# Substitutions in an antibody Fv modelled against an anti-sigma factor antagonist

The target was an anti-sigma factor antagonist from Tissierellia, or possibly one domain of it. Its site combined a largely hydrophobic helical surface with charged side chains and neighbouring loops. All structures and binding changes described here were computed, and none was measured.

Target sequence: MDVIKKDGIFYLSGEFDIFHAGNVESKIMEDYDKKSDLILDFSGVTFMDSTGLGILISMLKELEEDGNTILVKNATKRIKKVFEITELDKVFGIND

Starting Fv: VH: QVQLVQSGGGLVKPGGSLRLSCAASGFTFDYFRMSWIRQAPGKGLEWVSDISWYRGSTEYADFVKGRLTISRDNVKNSMYLHMNSLRVEDTAVYYCARFGGFLDVWGQGTLVTVSA VL: EIVMTQSPGTLSLSPGETATLSCRASQMIDDDFVAWYQQRRGQAPRLLIYGASYRATDTPDRFRGSGSGTDFILTISRLEPEDFAVYYCQYRDKHLATFGQGTKLEIK

Predicted starting complex, target first:
């Protein structure tokens, strides 16, 4: 799972699961400026499981303490379905 | 460690009531949809009910209507199944499970026996 | 209403063989909402395959899910002793959850 920051956006690529999500949260939170919403680009995310969802939710809980949220952009149709069936599309801006 | 620990089963007579409990740990319970699934002795899995984290909306299998009620307490990281008007055919092991797009974490199961 | 029908009811094989388990939906369904669960004797079920073909966490690569539309297959290559269990397919969308009746994979 690779994370690249560009122009205030974190681009994720690969499989977002228990085997590949190891340091994803720490990589993002180290470089996140904490003054605005966290924007994650999912165009390179090929797979996500409940470990990936749990990491997103953990970061969301932390960001909400400062009045910020997480916006997930450019998820594939398959990944969007995971957000929709879990109703997490209501929080992560999946359809914006 | 992600875990669901169940409690509250037992023996009850037909028409009786029970409350099953499912306590979550190791994950942020507040943002997960949760499920109850049952399995009668020697039978397959049967979905019972879901509860959403979003506005607490609920879904029930058709056989449940009016008798079983799902609820959650996000302060206690717990989900409940309130069982009323129990019938002999409700005898089963009841599982709670986390729904993260699929049922990826399961509790250990709680036996409910409805017998005259 | 969507019904998931599994076949065979029981499959008797030896370790090292390949098992093929079928699951058929009563109508066309989205394969992204199809999952397979394993239940060993005396244990809670565990997620094995989701989205018809993706292996869940800790699922060995000898387990392979396939299919779309109405017909879904679980293939288990090089059967190990721990693979002799009951297998359930499931269709699950936002409002409905339906399990198949199960296939018991037993040692010959």
């Amino acid at each position: 799972m690779d994370v690249i920051k560009k122009d205030g956006i974190f681009y994720l690529s690969g499989e977002f699961d228990i085997f590949h999500a190891g340091n994803v949260e720490s990589k993002i939170m180290e470089d996140y400026d904490k003054k605005s919403d966290l924007i994650l680009d999912f165009s390179g995310v090929t797979f996500m499981d409940s470990t990936g969802l749990g990491i997103l939710i953990s970061m969301l809980k932390e960001l909400e303490e400062d009045g910020n949220t997480i916006l997930v952009k450019n998820a594939t149709k398959r990944i969007k379905k995971v957000f929709e069936i879990t109703e997490l599309d209501k929080v992560f801006g999946i359809n914006d | 460690q992600v875990q669901l620990v169940q409690s509250g089963g037992g023996l009850v007579k037909p028409g009786g009531s029970l409350r099953l409990s499912c306590a979550a740990s190791g994950f942020t319970f507040d943002y997960f949809r949760m499920s109850w699934i049952r399995q009668a002795p020697g039978k397959g899995l049967e979905w019972v009910s879901d509860i959403s984290w979003y506005r607490g909306s609920t879904e029930y299998a058709d056989f449940v209507k009016g008798r079983l009620t799902i609820s959650r307490d996000n302060v206690k990281n717990s989900m409940y199944l309130h069982m009323n008007s129990l019938r002999v055919e409700d005898t089963a092991v009841y599982y709670c499970a986390r729904f993260g797009g699929f049922l990826d974490v399961w509790g250990q199961g709680t036996l409910v026996t409805v017998s005259a | 209403e969507i019904v998931m029908t599994q076949s065979p009811g029981t499959l008797s094989l030896s370790p090292g063989e390949t098992a093929t388990l079928s699951c058929r939906a009563s109508q066309m369904i989205d394969d992204d909402f199809v999952a397979w669960y394993q239940q060993r004797r005396g244990q809670a079920p565990r997620l094995l395959i989701y989205g018809a073909s993706y292996r869940a966490t800790d699922t060995p690569d000898r387990f392979r899910g396939s299919g779309s539309g109405t017909d879904f297959i679980l293939t288990i290559s090089r059967l190990e002793p721990e693979d002799f269990a009951v297998y359930y397919c499931q269709y699950r969308d936002k409002h409905l959850a339906t399990f198949g009746q199960g296939t018991k994979l037993e040692i010959k």

Binder residues are labelled HC (heavy chain) or LC (light chain) and numbered sequentially along each chain; unlabelled residues belong to the target. Each variant was made from, and compared with, the parent, meaning the best design up to that point.

## HC G101I

HC G101, in CDR-H3, only grazed I85 and T86. Applied to the starting Fv, HC G101I was predicted to be beneficial for binding, and it was carried forward. The isoleucine packed against D49, S50 and V82, although HC R98 lost its hydrogen bond to S50. A branched hydrophobic side chain probably filled space that glycine had left empty.

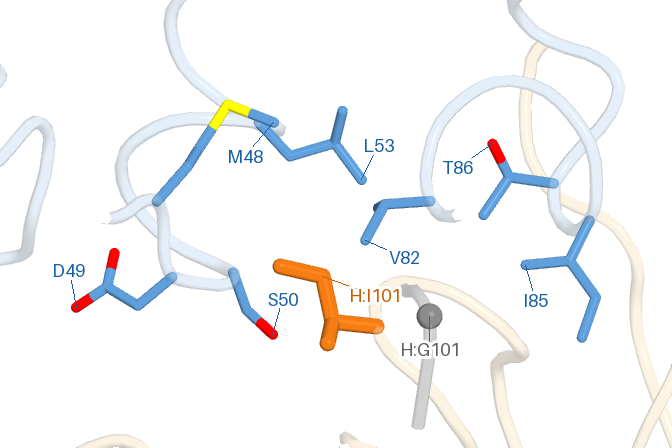
HC G101I near target D49, S50, L53 and V82, with the old side chain in gray, the new in orange and target residues in blue. Each close-up shows one of several predicted models, with close polar atoms joined by dashes; the discussion ignores those that don't recur across predictions.

## HC Y54K/R98H

HC Y54, in CDR-H2, lay against E87 and K90, while HC R98, in CDR-H3, brushed S50. Compared with the parent, HC Y54K/R98H was predicted to reduce affinity and was discarded. Neither new residue held a steady contact, and HC W53 lost its T86 backbone hydrogen bond and its packing on L88. Replacing a ring with a positive charge near K90 may have loosened CDR-H2, but the two effects were not separated.

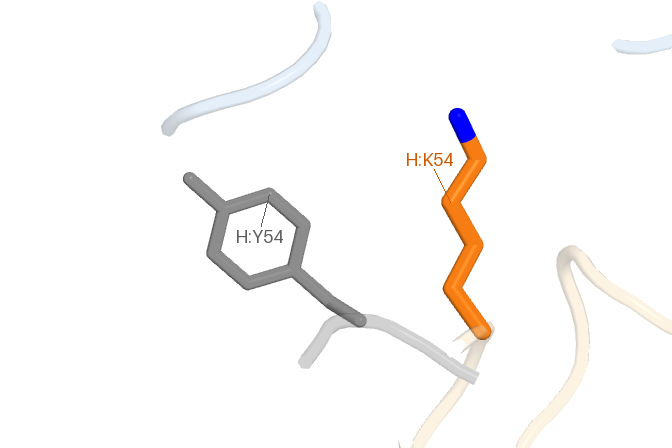
HC Y54K, with the old binder overlaid on the new pose and no target residue near enough to draw.

## HC D104Y

HC D104, in CDR-H3, packed against S50 and hydrogen-bonded to it. For HC D104Y, predicted binding fell sharply, and the parent was kept. The variant could not be placed reliably on the target, so its contacts offered no explanation. Tyrosine may have been too bulky here.

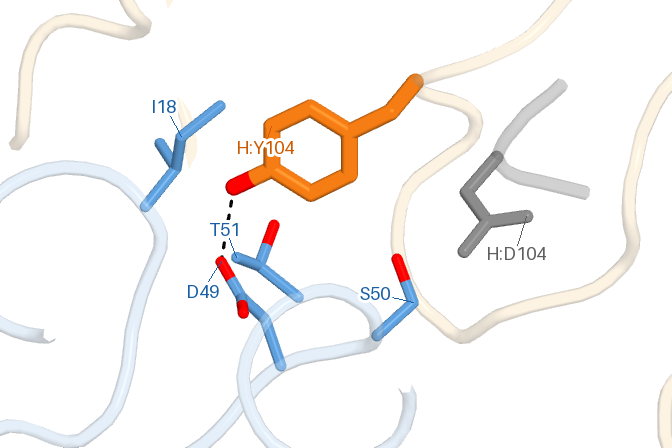
HC D104Y near target I18, D49, S50 and T51.

## HC W53H

HC W53, in CDR-H2, hydrogen-bonded to the T86 backbone and packed against E87, L88 and V91. The HC W53H variant was modelled as binding far less tightly than the parent and was set aside. Histidine bonded to the backbones of both T86 and E87 but no longer reached V91, and HC Y54 lost its packing on E87. Hydrogen bonding apparently could not replace the broad hydrophobic face of tryptophan.

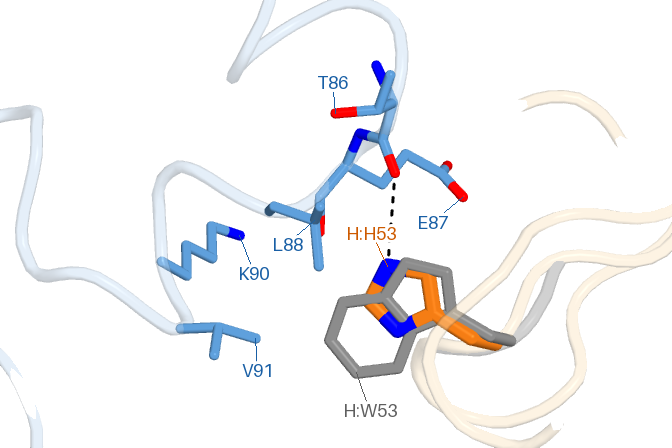
HC W53H near target T86, E87, L88, K90 and V91.

## HC S52T with LC D32S

HC S52, in CDR-H2, hydrogen-bonded to E87, and LC D32, in CDR-L1, packed against K81 and formed a salt bridge with it. Introduced into the parent, HC S52T and LC D32S produced a large predicted loss in binding and were rejected. Both new residues made only glancing contact. HC W53 gained a bond to the E87 backbone, while HC Y54 lost its packing on that residue. Threonine's extra methyl, the missing negative charge, or both could have been responsible.

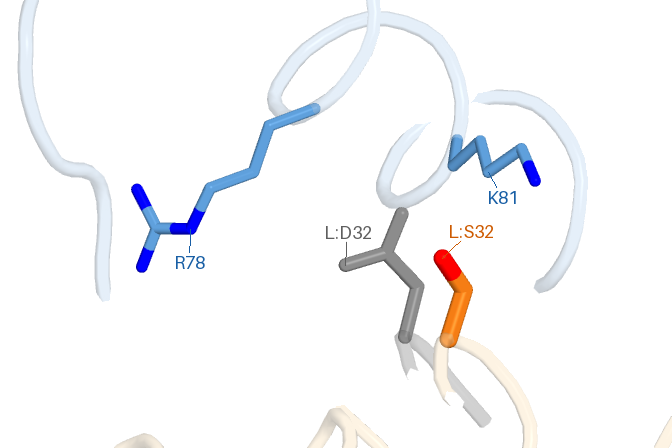
LC D32S near target R78 and K81.

## HC T28F with LC Y54R

HC T28, in CDR-H1, rested on I57 and K61. LC Y54, in CDR-L2, packed against F47 and R78 and hydrogen-bonded to the latter. Together, HC T28F and LC Y54R were predicted to benefit binding, and both entered the parent.

The phenylalanine extended its packing to S58. The arginine stayed on F47 and formed salt bridges with E15 and D17, despite the like charge of R78 nearby. Elsewhere, HC I101 shifted from S50 to L53 and LC Y50 gained a hydrogen bond to D49. Wider helix coverage and charge pairing with the acidic loop were both plausible causes, and neither was isolated.

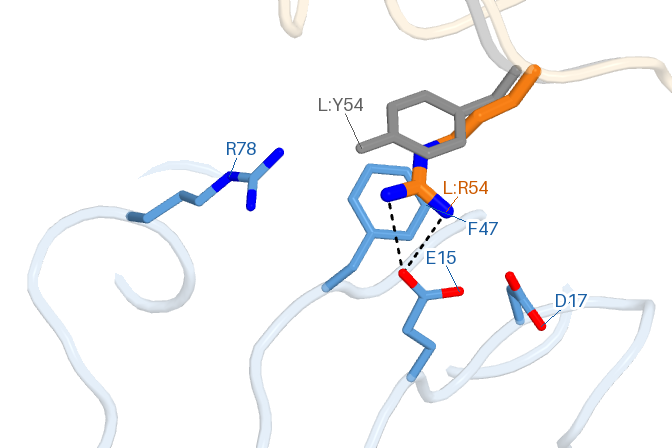
LC Y54R near target E15, D17, F47 and R78, with the old binder overlaid on the new pose.

## LC A56G

LC A56, in CDR-L2, had only marginal contact with F19. Relative to the parent, LC A56G was predicted to leave affinity about the same, and it was not adopted. Glycine made no steady contact, suggesting that the peripheral methyl group had contributed little.

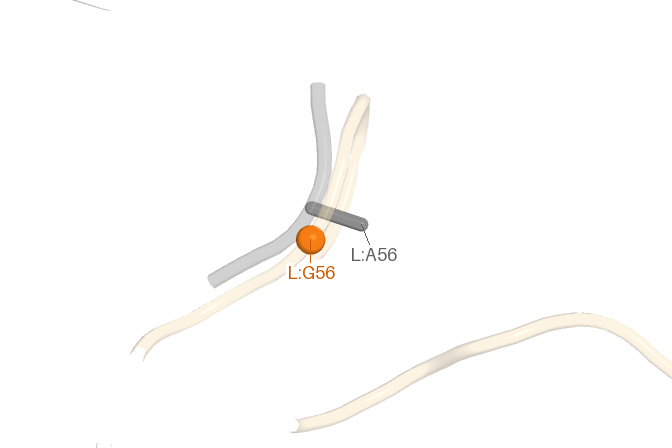
LC A56G, with no target residue near enough to draw.

## HC I101T

HC I101 now packed against D49, L53 and V82. With HC I101T, predicted binding went down, so isoleucine stayed. Threonine retained only D49, and LC R92 lost a hydrogen bond to the I85 backbone, although HC Y31 and HC F99 gained packing. Since threonine is also branched but smaller and polar, the result suggested, as glycine had, that this position needed nonpolar bulk.

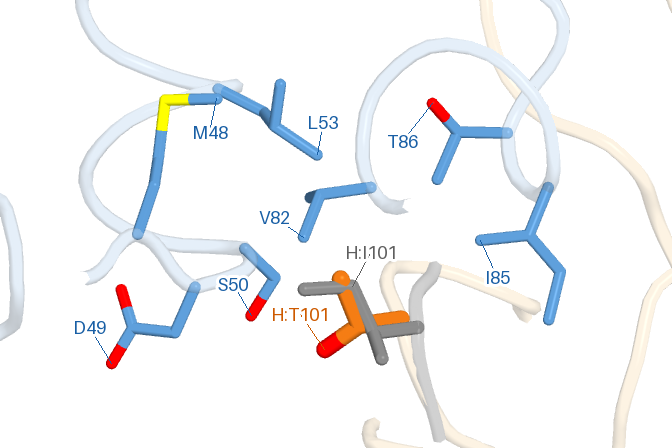
HC I101T near target D49, L53 and V82.

## HC D30G/Y54N

HC D30, in CDR-H1, formed a salt bridge with K61, and HC Y54 still lay against E87 and K90. The HC D30G/Y54N variant was predicted to bind much less tightly than the parent and was dropped. Neither replacement kept a steady contact. The hydrogen bond from HC W53 moved from the T86 backbone to that of E87, and LC R92 lost its bond to I85. Both variants lacking HC Y54 had thus disturbed the adjacent tryptophan, hinting at a supporting role, though each carried a second substitution.

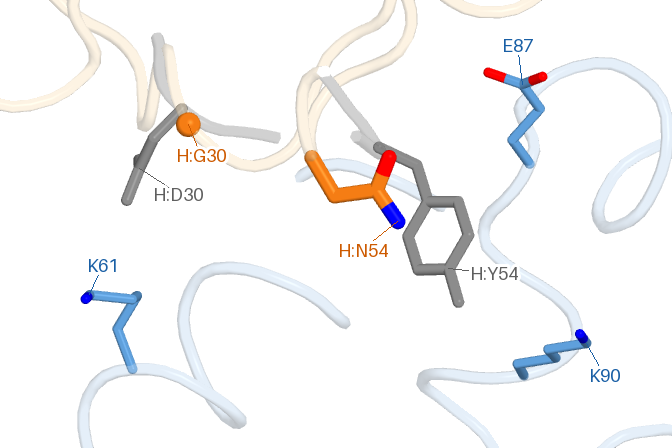
HC D30G/Y54N near target K61, E87 and K90.

## HC F32Y

HC F32, in CDR-H1, packed against I57. Introduced into the parent, HC F32Y produced a predicted gain in binding and was retained. Tyrosine packed against the same residue and its hydroxyl found no evident partner on the target, so the contacts did not explain the gain.

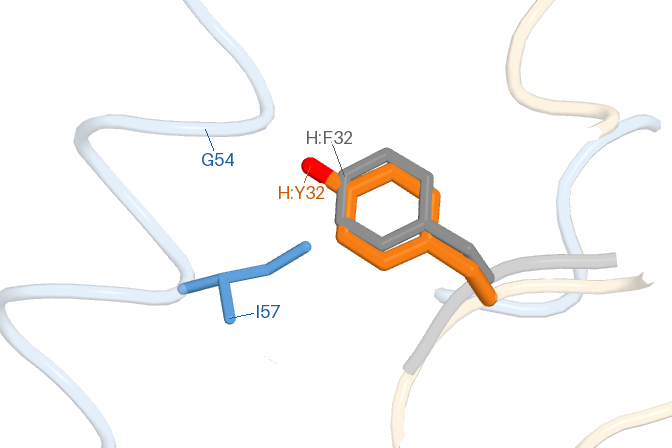
HC F32Y near target G54 and I57.

## HC G100Q with LC T57V

HC G100, in CDR-H3, skimmed T86, and LC T57, in CDR-L2, packed against I18. The combination of HC G100Q and LC T57V was predicted to be detrimental to binding and was not kept. Glutamine reached S50 and L53, valine remained on I18, and HC F99 gained packing on I85 and T86. However, LC R92 lost both its hydrogen bond and its packing at I85. The glutamine may have rearranged this region, although a cost from losing the threonine hydroxyl could not be excluded.

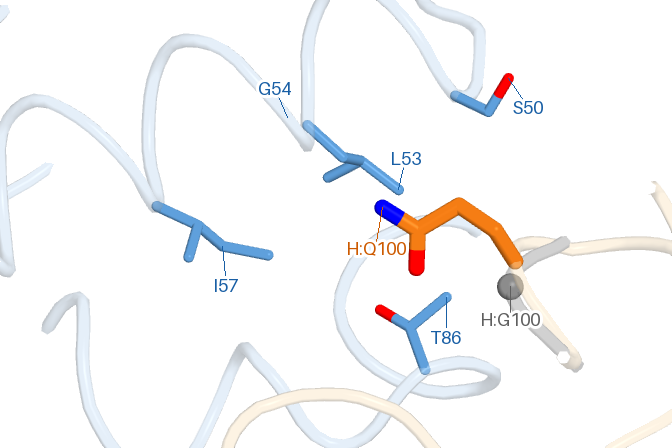
HC G100Q near target S50, L53 and T86.

## HC F28M/Y31F

In CDR-H1, HC F28 covered I57, S58 and K61, while HC Y31 packed against I57, L60 and K61 and hydrogen-bonded to E64. Compared with the parent, HC F28M/Y31F was expected to lower affinity and was discarded. Methionine did not reach S58, and phenylalanine kept the tyrosine's packing but had no hydroxyl for E64. Either loss might have accounted for the decline.

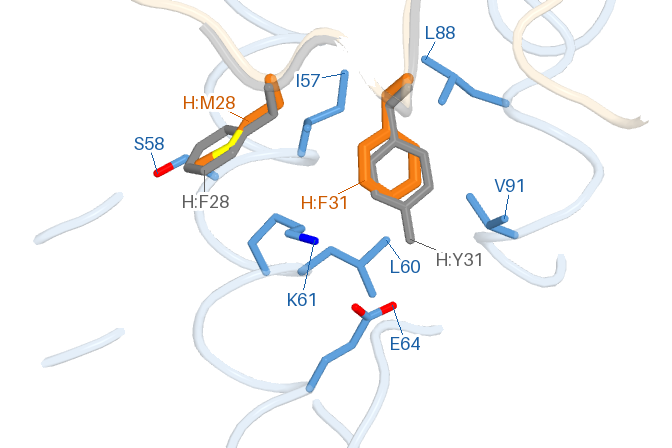
HC F28M/Y31F near target I57, S58, L60, K61 and E64.

## LC D32H

In this parent, LC D32 formed a salt bridge with R78. For LC D32H, computed binding declined, and aspartate was kept. Histidine packed against F47 and R78 and hydrogen-bonded to R78 and the M48 backbone. LC D30 switched its salt bridge from K81 to R78, which LC D31 also engaged. These new contacts apparently did not compensate for removing an acid beside two basic residues, a reading consistent with the LC D32S variant.

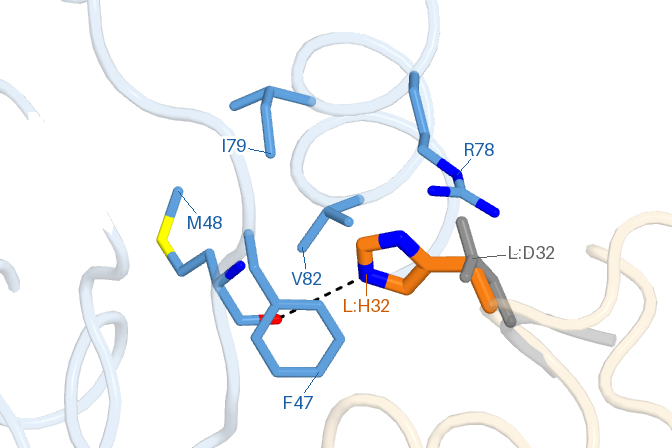
LC D32H near target F47, M48 and R78.

## HC Y31Q

HC Y31 spanned I57, L60 and K61, with its hydroxyl bonded to E64. The HC Y31Q variant was modelled as binding far less tightly than the parent and was rejected. Glutamine kept I57 and K61 but lost L60 and E64; farther away, LC F33 lost contact with K81 and LC Y50 with D49. The decline was larger than in the variant carrying HC Y31F, suggesting that the ring itself mattered.

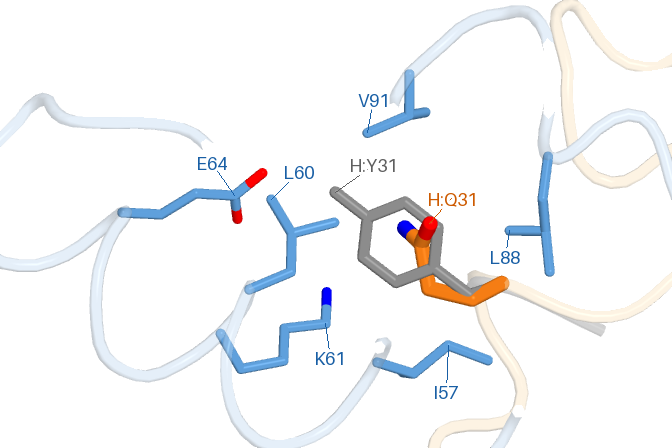
HC Y31Q near target I57, L60, K61 and E64.

## HC Y32A

HC Y32 lay against I57. Introduced into the parent, HC Y32A produced a predicted loss in binding, and tyrosine remained. Alanine made no steady contact and was probably too short to cover the hydrophobic side chain that both aromatic residues had reached.

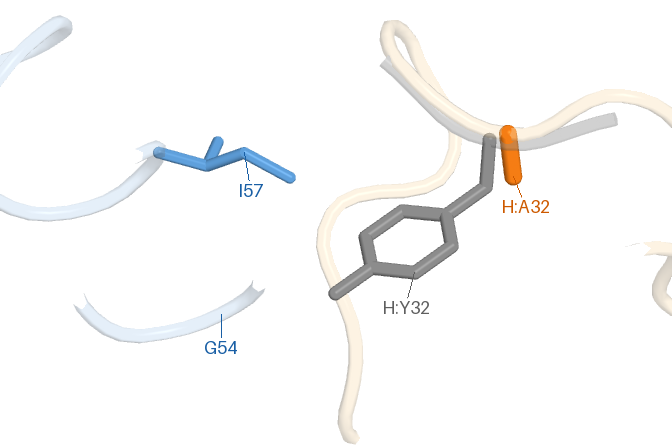
HC Y32A near target G54 and I57.

## The resulting design and the preferences of the site

The best design carried HC T28F/F32Y/G101I and LC Y54R. It was predicted to bind far better than the starting Fv, and its interface was modelled with confidence.

Final Fv: VH: QVQLVQSGGGLVKPGGSLRLSCAASGFFFDYYRMSWIRQAPGKGLEWVSDISWYRGSTEYADFVKGRLTISRDNVKNSMYLHMNSLRVEDTAVYYCARFGIFLDVWGQGTLVTVSA VL: EIVMTQSPGTLSLSPGETATLSCRASQMIDDDFVAWYQQRRGQAPRLLIYGASRRATDTPDRFRGSGSGTDFILTISRLEPEDFAVYYCQYRDKHLATFGQGTKLEIK

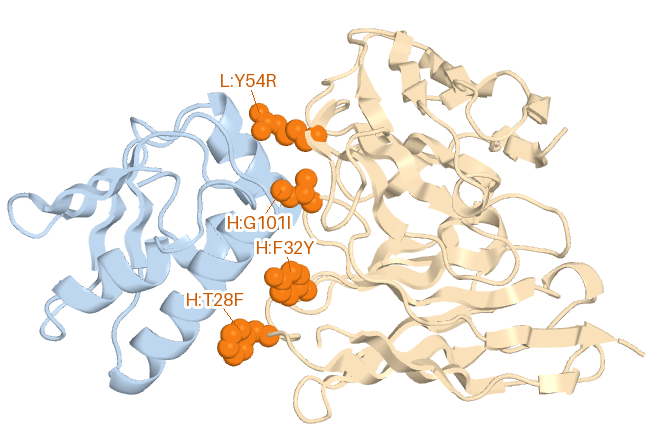
The final complex, with the target in pale blue, the binder in pale orange and the side chains that differ from the start as orange spheres.

The predictions favored large side chains on the target's hydrophobic surface. Single substitutions gave the clearest support: isoleucine at HC 101 against L53 and V82, tryptophan at HC 53 against L88 and V91, tyrosine at HC 32 against I57, and tyrosine at HC 31 reaching both L60 and E64. Phenylalanine at HC 28 and tyrosine at HC 54 were supported only by paired substitutions.

Around this core, the predictions favored complementary charge and hydrogen bonding, notably aspartate at LC 32 beside R78 and K81. Arginine at LC 54 facing E15 and D17, aspartate at HC 30 facing K61, and serine at HC 52 bonded to E87 fitted this pattern but were never varied alone.

The models disfavored smaller or more polar replacements for the ring at HC 31, HC 32 or HC 53, threonine at HC 101, tyrosine at HC 104, and loss of the LC 32 acid. Added contacts did not by themselves improve predicted binding when established ones were displaced.